Biochemist: The target is immunity protein 8 of a polymorphic toxin system, from an unclassified Frondihabitans, possibly just one domain: MTSQWTVQRFFDEIVPSAVLPAIATLLTPSERASVRIRIVDWEGADVSGETPIGENELMLEVTVLGEACGQYLFAPESVEEFERRFYNGLQDFISESTFGWGQLRGPVLPLSLDES

The starting design is a 76-residue minibinder: SVREKVEREIQKFLSRQARAETLKEALNNQFVLSLALVKLLPEATPEEAAEIKKKIEMLREEAKELMKMVKEEAAQ

This is the structural model for those sequences.
């Protein structure tokens, strides 16, 4: 993600490619049915789709069964780095949630990228 | 109770911070705790809300310092 990415572009491109696959991997069908995805500011308020990510303090908020986890939107940050952060963050959230307490779901992703 | 929920969110935050390996992870955890606390404000008494808002303000100030460090690291 670069400083010129908007919230709308993030929803159009990153949510389907990084966020939804992690949700499908780590959550049960009933948990997935409860999912709400928002981008919010420090006060928890929605922001417009035209809002530039790189010039604002914004977080991706994912709510599952009424409990929320979040990932700050860094710019610049690669899509791959964000994907890994989100996947790991969702795993931690589930293990700390009332519905998934103590569970470690899915494969553990490596701490570093091993790209060939 | 609200106080128990605040305490639980702080314990989750502390556990995450102990495992954080990067400045981005540490900053992210500050935001997560701040938002979790914001969501508790509707359930809080006026006294509890004042305490929560003070914690949120402290987290925001700490996050500003971490964000400065993240930006400095990225510029290297």
């Amino acid at each position: 993600m670069t400083s010129q990415w908007t919230v709308q572009r993030f929803f159009d491109e990153i949510v389907p490619s990084a966020v939804l696959p992690a949700i499908a991997t780590l959550l049960t069908p009933s948990e997935r049915a409860s999912v709400r995805i928002r981008i919010v500011d420090w006060e928890g308020a929605d922001v417009s789709g035209e809002t530039p990510i790189g010039e604002n303090e914004l977080m991706l908020e994912v709510t599952v069964l009424g409990e929320a986890c979040g990932q700050y939107l860094f710019a610049p940050e690669s899509v791959e780095e964000f994907e890994r952060r989100f996947y790991n963050g969702l795993q931690d959230f589930i293990s700390e949630s009332t519905f998934g307490w103590g569970q470690l779901r899915g494969p553990v992703l490596p701490l570093s990228l091993d790209e060939s | 109770s609200v106080r128990e929920k605040v305490e639980r969110e702080i314990q989750k935050f502390l556990s995450r911070q102990a495992r954080a390996e990067t400045l981005k992870e540490a900053l992210n955890n500050q935001f997560v705790l701040s938002l979790a606390l914001v969501k508790l404000l509707p359930e809080a008494t006026p006294e509890e809300a004042a305490e929560i808002k003070k914690k949120i303000e402290m987290l925001r100030e700490e996050a500003k310092e971490l964000m400065k460090m993240v930006k400095e690291e990225a510029a290297q």

Where do they meet?

Structural biologist: The binder's second helix lies across target strands bearing V40, M59, E61, G70 and Y72, beside loop residues W42 and F74. Its third helix also reaches those loop aromatics, while its first faces the target's E96. All structures and binding changes here are computed, not measured.

Biochemist: What happens to the binder with R16->Y and L35->F?

Structural biologist: R16 forms a salt bridge with target E96, and L35 rests on target V40 and M59. With both swaps, the modelled interaction gets weaker. F35 reaches additional residues, but Y16 merely leans on target D92, and binder N28 loses its hydrogen bond to target G70. Lost polar contacts may outweigh the added packing. The starting design remains the baseline, our best so far.

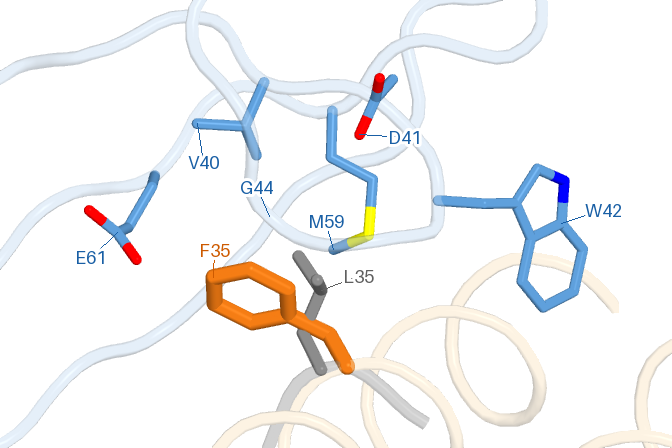
L35->F near target V40, M59 and E61, with the old side chain gray, the new one orange and target residues blue. In every panel, a dashed line is a polar contact in that particular model; the description keeps to bonds found in a majority of the models.

Biochemist: And L27->H?

Structural biologist: L27 sits against target F74. This swap is predicted to boost binding and enters the baseline. H27 touches both Y72 and F74 on the target, so a flat ring probably suits this aromatic patch better than a branched chain.

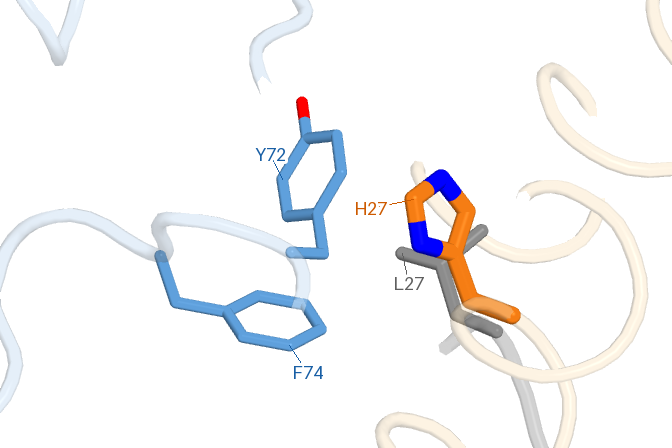
L27->H beside target Y72 and F74.

Biochemist: How about N28->K with F31->Y?

Structural biologist: N28 hydrogen-bonds to the target backbone at G70 and Y72, while F31 nestles among target W42, M59 and Y72. The pair is expected to reduce affinity sharply, and no reliable bound arrangement emerges. Lysine cannot reproduce the short amide's hydrogen bonding, and tyrosine adds a hydroxyl in close quarters; either could be responsible.

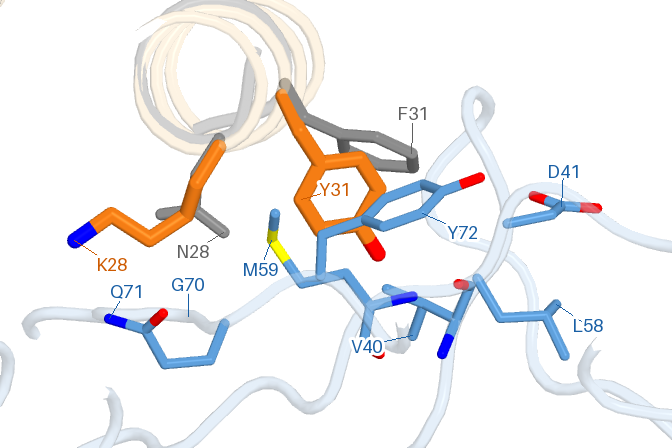
F31->Y and N28->K overlaid on the baseline's pose, near target M59, G70, Q71 and Y72.

Biochemist: Suppose the mutant carries K24->F and F31->N.

Structural biologist: K24 lies on target F74 and pairs with target E77 and E81; F31 occupies the middle of the site. The combination is computed to be unfavorable. F24 packs against target Y72, F74 and R85 but cannot form salt bridges, and N31 retains only target M59. Losing charge pairing and central bulk could both matter.

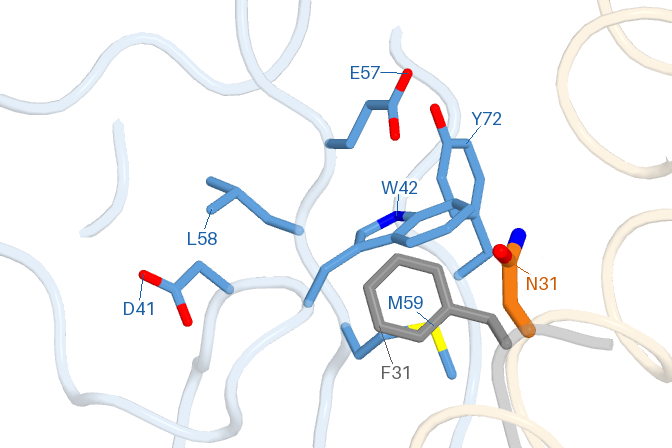
F31->N amid target W42, M59 and Y72.

Biochemist: What about F31->Y alongside R16->Q?

Structural biologist: These replace the central phenylalanine and the arginine paired with target E96. The modelled interaction weakens. Y31 keeps much of the packing and hydrogen-bonds to the target backbone at W42 and E57, but Q16 only grazes E96. The missing salt bridge is a plausible cause, though the tyrosine may contribute.

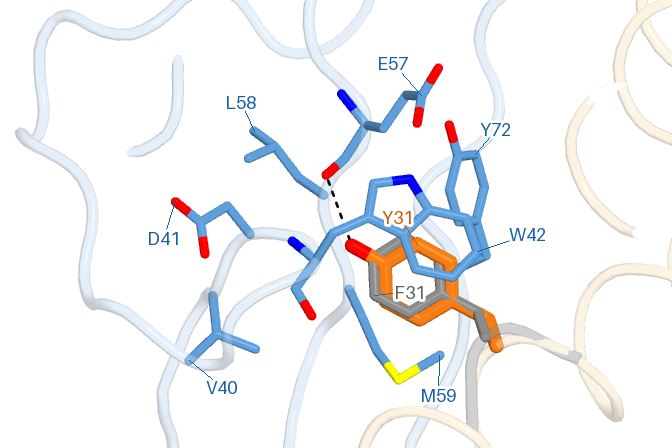
F31->Y among target W42, E57, M59 and Y72.

Biochemist: What does L35->R do alone?

Structural biologist: In the baseline, L35 contacts target V40, W42 and M59. Arginine here is predicted to diminish binding, so leucine stays. R35 gains a salt bridge with target E61, but of the nonpolar partners it keeps only M59, and it approaches the target's positive R38. In this setting, those costs seem to exceed the gain.

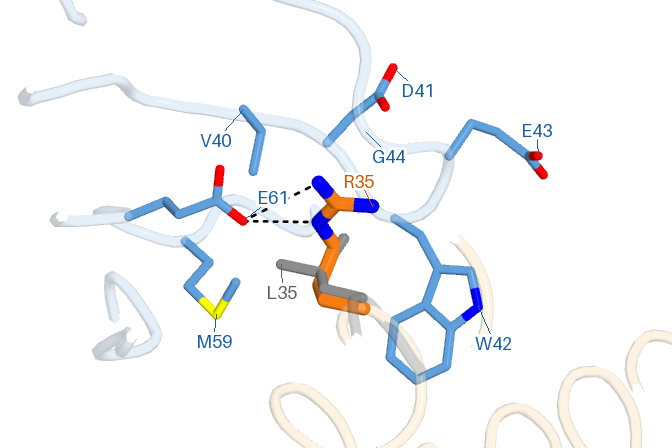
L35->R near target V40, W42, M59 and E61.

Biochemist: And N28->H, F31->T and L35->W together?

Structural biologist: N28 supplies the hydrogen bonds to the target's backbone, while F31 and L35 cover target W42 and M59. This mutant is computed to be highly unfavorable, with no trustworthy pose. Reshaping so much of the helix's contact face probably spoils the fit, but no single swap can be blamed.

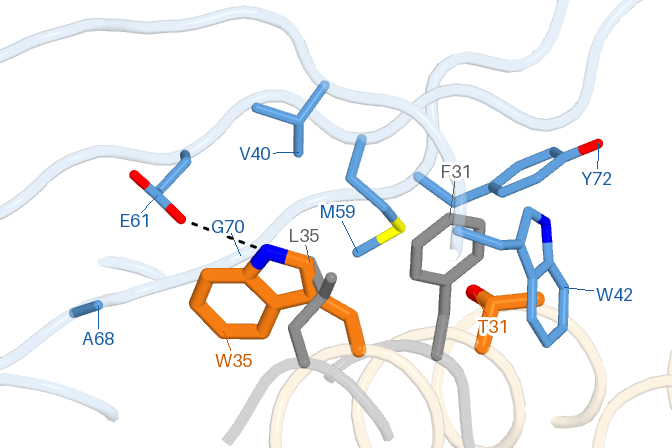
L35->W and F31->T near target V40, W42, M59 and Y72.

Biochemist: What comes of A63->V and V70->I in the third helix?

Structural biologist: A63 touches target W42, and V70 has no consistent partner in the baseline. Together the swaps are expected to enhance affinity, and both are kept. V63 still meets W42, and I70 reaches target F74. Slightly larger nonpolar side chains likely close gaps over these rings.

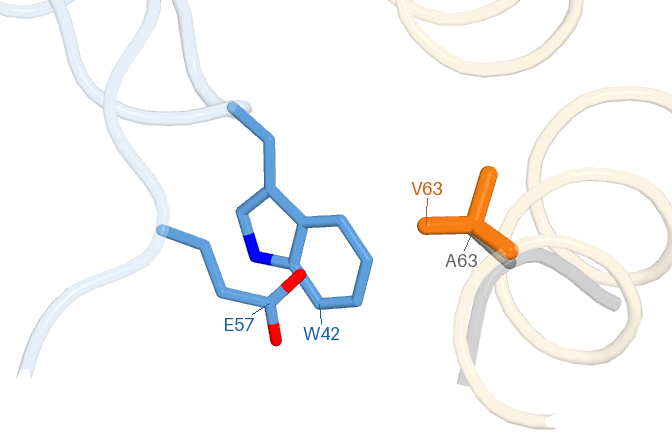
A63->V near target W42 and E57.

Biochemist: How does V32->A fare?

Structural biologist: V32 lies against target G70. The modelled interaction gets stronger, making this mutant the baseline. A32 just brushes target M59, so added contact doesn't explain it. Alanine favors helices more than valine does, and it may let this one settle more comfortably on the strand.

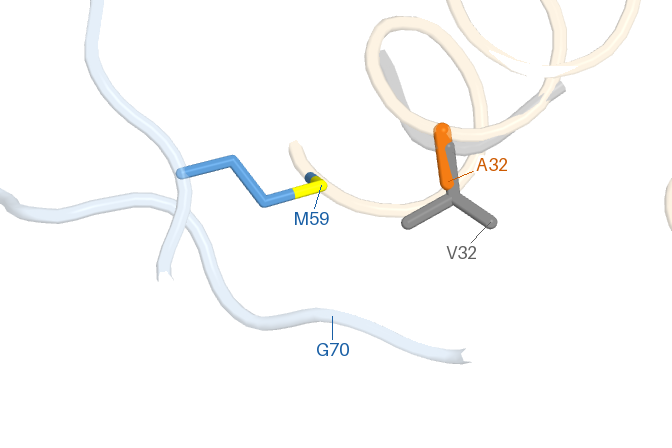
V32->A beside target M59 and G70.

Biochemist: And A18->E?

Structural biologist: A18 makes no lasting contact with the target. Predicted binding is essentially unchanged, and alanine stays. E18 finds no partner either, which would explain the indifference.

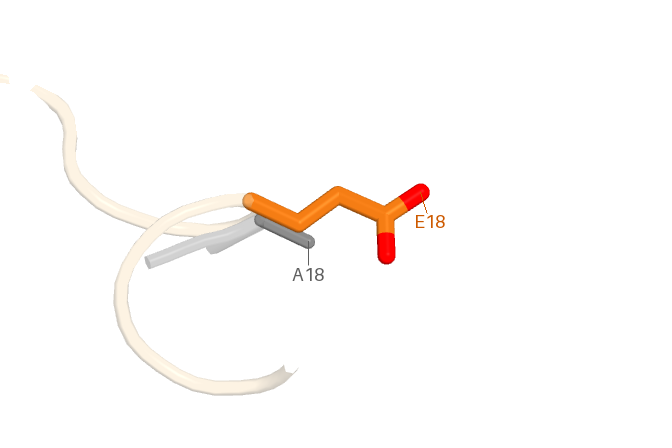
A18->E, with no target residue close enough to draw.

Biochemist: What if we go back with V63->A?

Structural biologist: V63 rests on target W42. The reversal is expected to reduce affinity, so valine remains. A63 has no stable hold on the target, and binder R60 loses a salt bridge with target E43. This isolates a benefit from valine, probably through packing, while I70's share remains unknown.

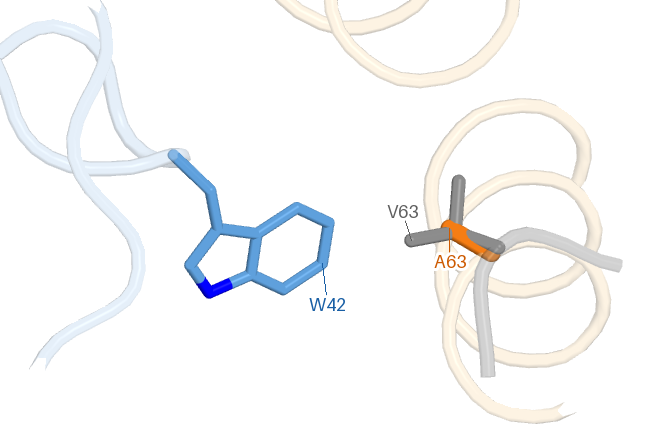
V63->A next to target W42.

Biochemist: Consider L35->E with R60->Q.

Structural biologist: L35 now only skims the target between V40 and E61, while R60 lies on target W42 and pairs with target E43. These swaps are predicted to diminish binding greatly, leaving the pose uncertain. Adding a negative charge and removing a positive one plausibly sets the binder against this acidic surface.

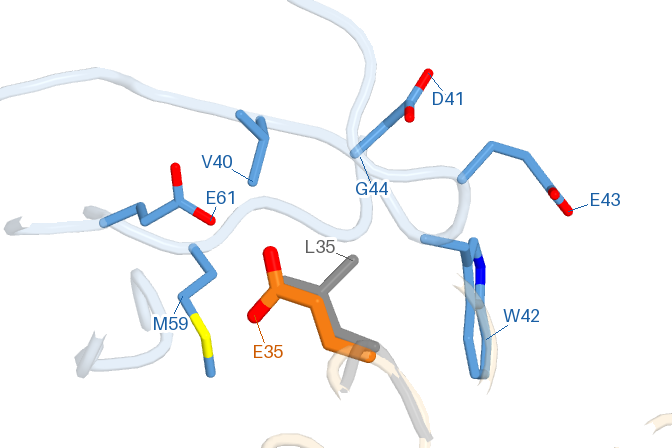
L35->E overlaid on the baseline's pose, near target D41, W42, E43 and E61.

Biochemist: What about A26->R, L35->R and K54->E?

Structural biologist: Neither A26 nor K54 regularly touches the target, and L35 does so only lightly. The modelled interaction gets weaker. R35 pairs with target E61, packs against target W42 and hydrogen-bonds to its backbone, while R26 and E54 find no partners. Binder K24 slips off target R85, but the contacts don't clearly account for the decline.

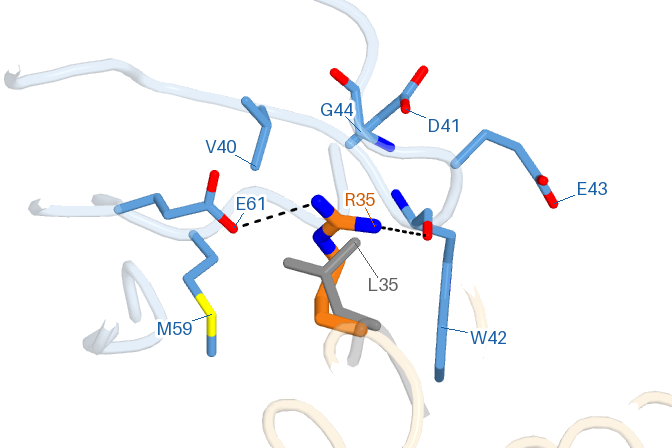
L35->R near target W42, E43 and E61.

Biochemist: And S34->I, L35->R and K54->E?

Structural biologist: S34 scarcely meets target W42, L35 makes glancing contacts, and K54 has no steady partner. This set is computed to be favorable, and all three swaps join the baseline. I34 packs onto W42, as do binder V38 and I56. R35 keeps the bonds seen in the previous mutant and adds target V40, while binder R60 switches from target E43 to E57.

Biochemist: Why the difference from the previous mutant?

Structural biologist: This one has I34 and lacks R26. Isoleucine may complete a nonpolar cradle around the target's tryptophan, letting R35 pay off. But I34 never appears as a lone swap, so the credit stays with the combination.

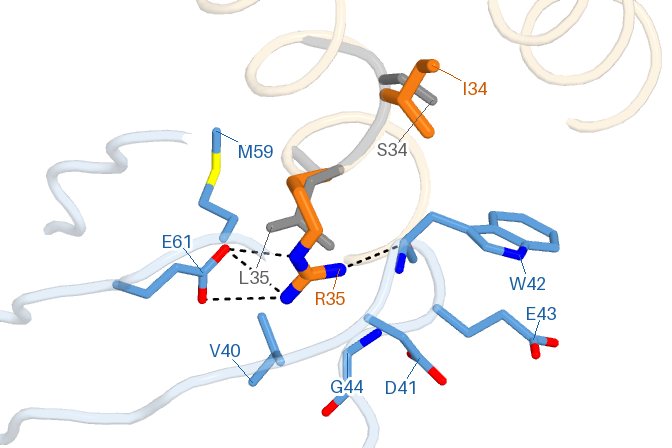
L35->R and S34->I near target V40, W42 and E61.

Biochemist: What does V6->I do?

Structural biologist: V6, in the first helix, has no regular target contact. The swap is computed to be about neutral and isn't kept. I6 also stays clear of the target, so its extra carbon presumably has little to offer.

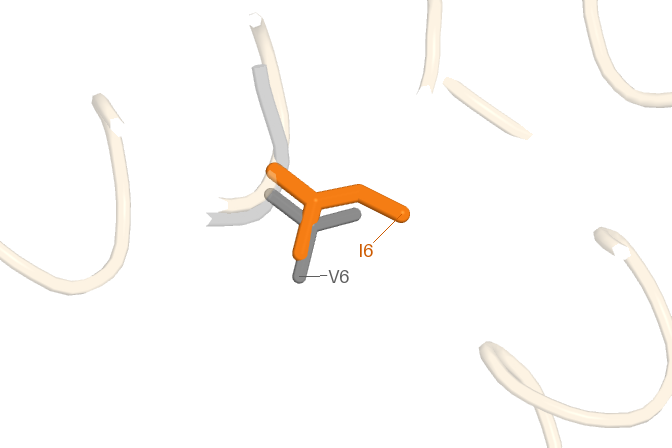
V6->I, with no target residue near enough to show.

Biochemist: How about R35->N and R60->E?

Structural biologist: Both arginines lie against target W42, with R35 paired to target E61 and R60 to target E57. Replacing them is expected to reduce affinity severely, and no dependable pose is found. Asparagine lacks the reach and charge, and glutamate would face an acidic patch, so both may contribute.

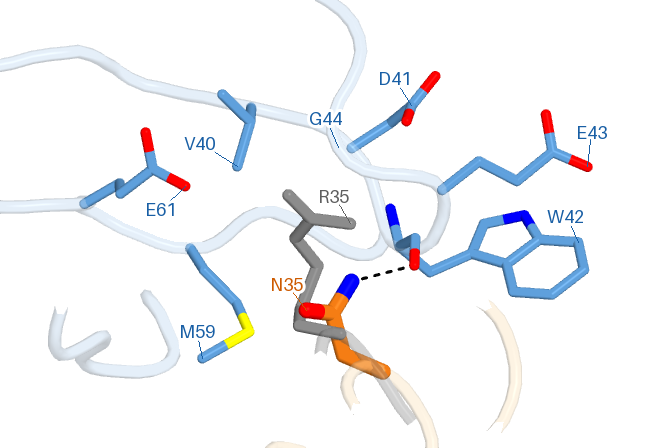
R35->N near target V40, W42 and E61.

Biochemist: And R16->N with I34->Y?

Structural biologist: R16 pairs with target E96, and I34 sits on target W42. The modelled interaction gets much weaker, without a credible bound pose. Asparagine cannot make the salt bridge, and tyrosine may crowd the tryptophan, though their effects can't be separated.

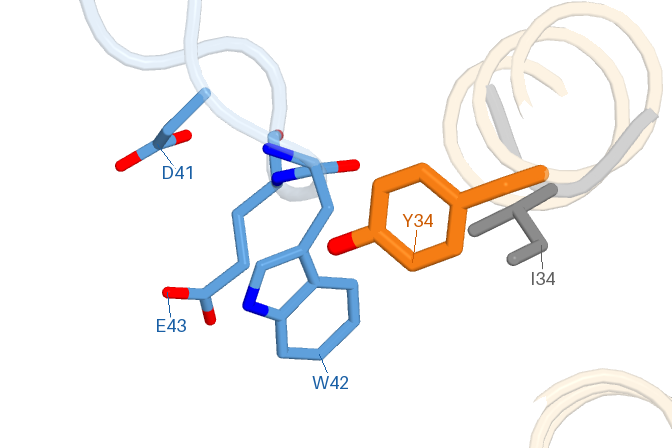
I34->Y overlaid on the baseline's pose, near target D41, W42 and E43.

Biochemist: Which design comes out best overall?

Structural biologist: The one carrying L27->H, V32->A, S34->I, L35->R, K54->E, A63->V and V70->I. Its interface is modelled with confidence, and it is predicted to bind far better than the starting design: SVREKVEREIQKFLSRQARAETLKEAHNNQFALIRALVKLLPEATPEEAAEIKEKIEMLREEVKELMKMIKEEAAQ

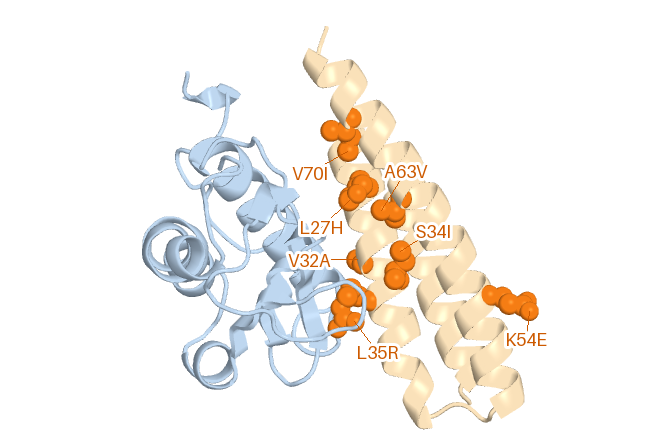
The final complex, with the target pale blue, the binder pale orange and side chains that differ from the start as orange spheres.

Biochemist: So what does this target want from a binder?

Structural biologist: The predictions favor close packing on its aromatics. Binder F31, I34, R35, V38, I56 and R60 surround target W42, and valine beats alanine at nearby position 63, although its own contact isn't steady in the final model. Binder H27, M67 and I70 cover the target's Y72 and F74 patch. Between these patches, the favored design has asparagine at binder position 28 to hydrogen-bond with the target backbone, and a small alanine at 32.

The predictions also favor positive partners for the target's glutamates: binder R16 and R19 for E96, K24 for E77 and E81, R35 and K39 for E61, and R60 for E57. Arginine at 35 depends on its setting, coming out ahead only in the mutant with I34.

The changes to avoid are acids at binder positions 35 and 60, tyrosine at 34, and replacing R16, K24, N28 or F31. Each is predicted to diminish binding, but only in mutants with several swaps, so the individual costs remain uncertain.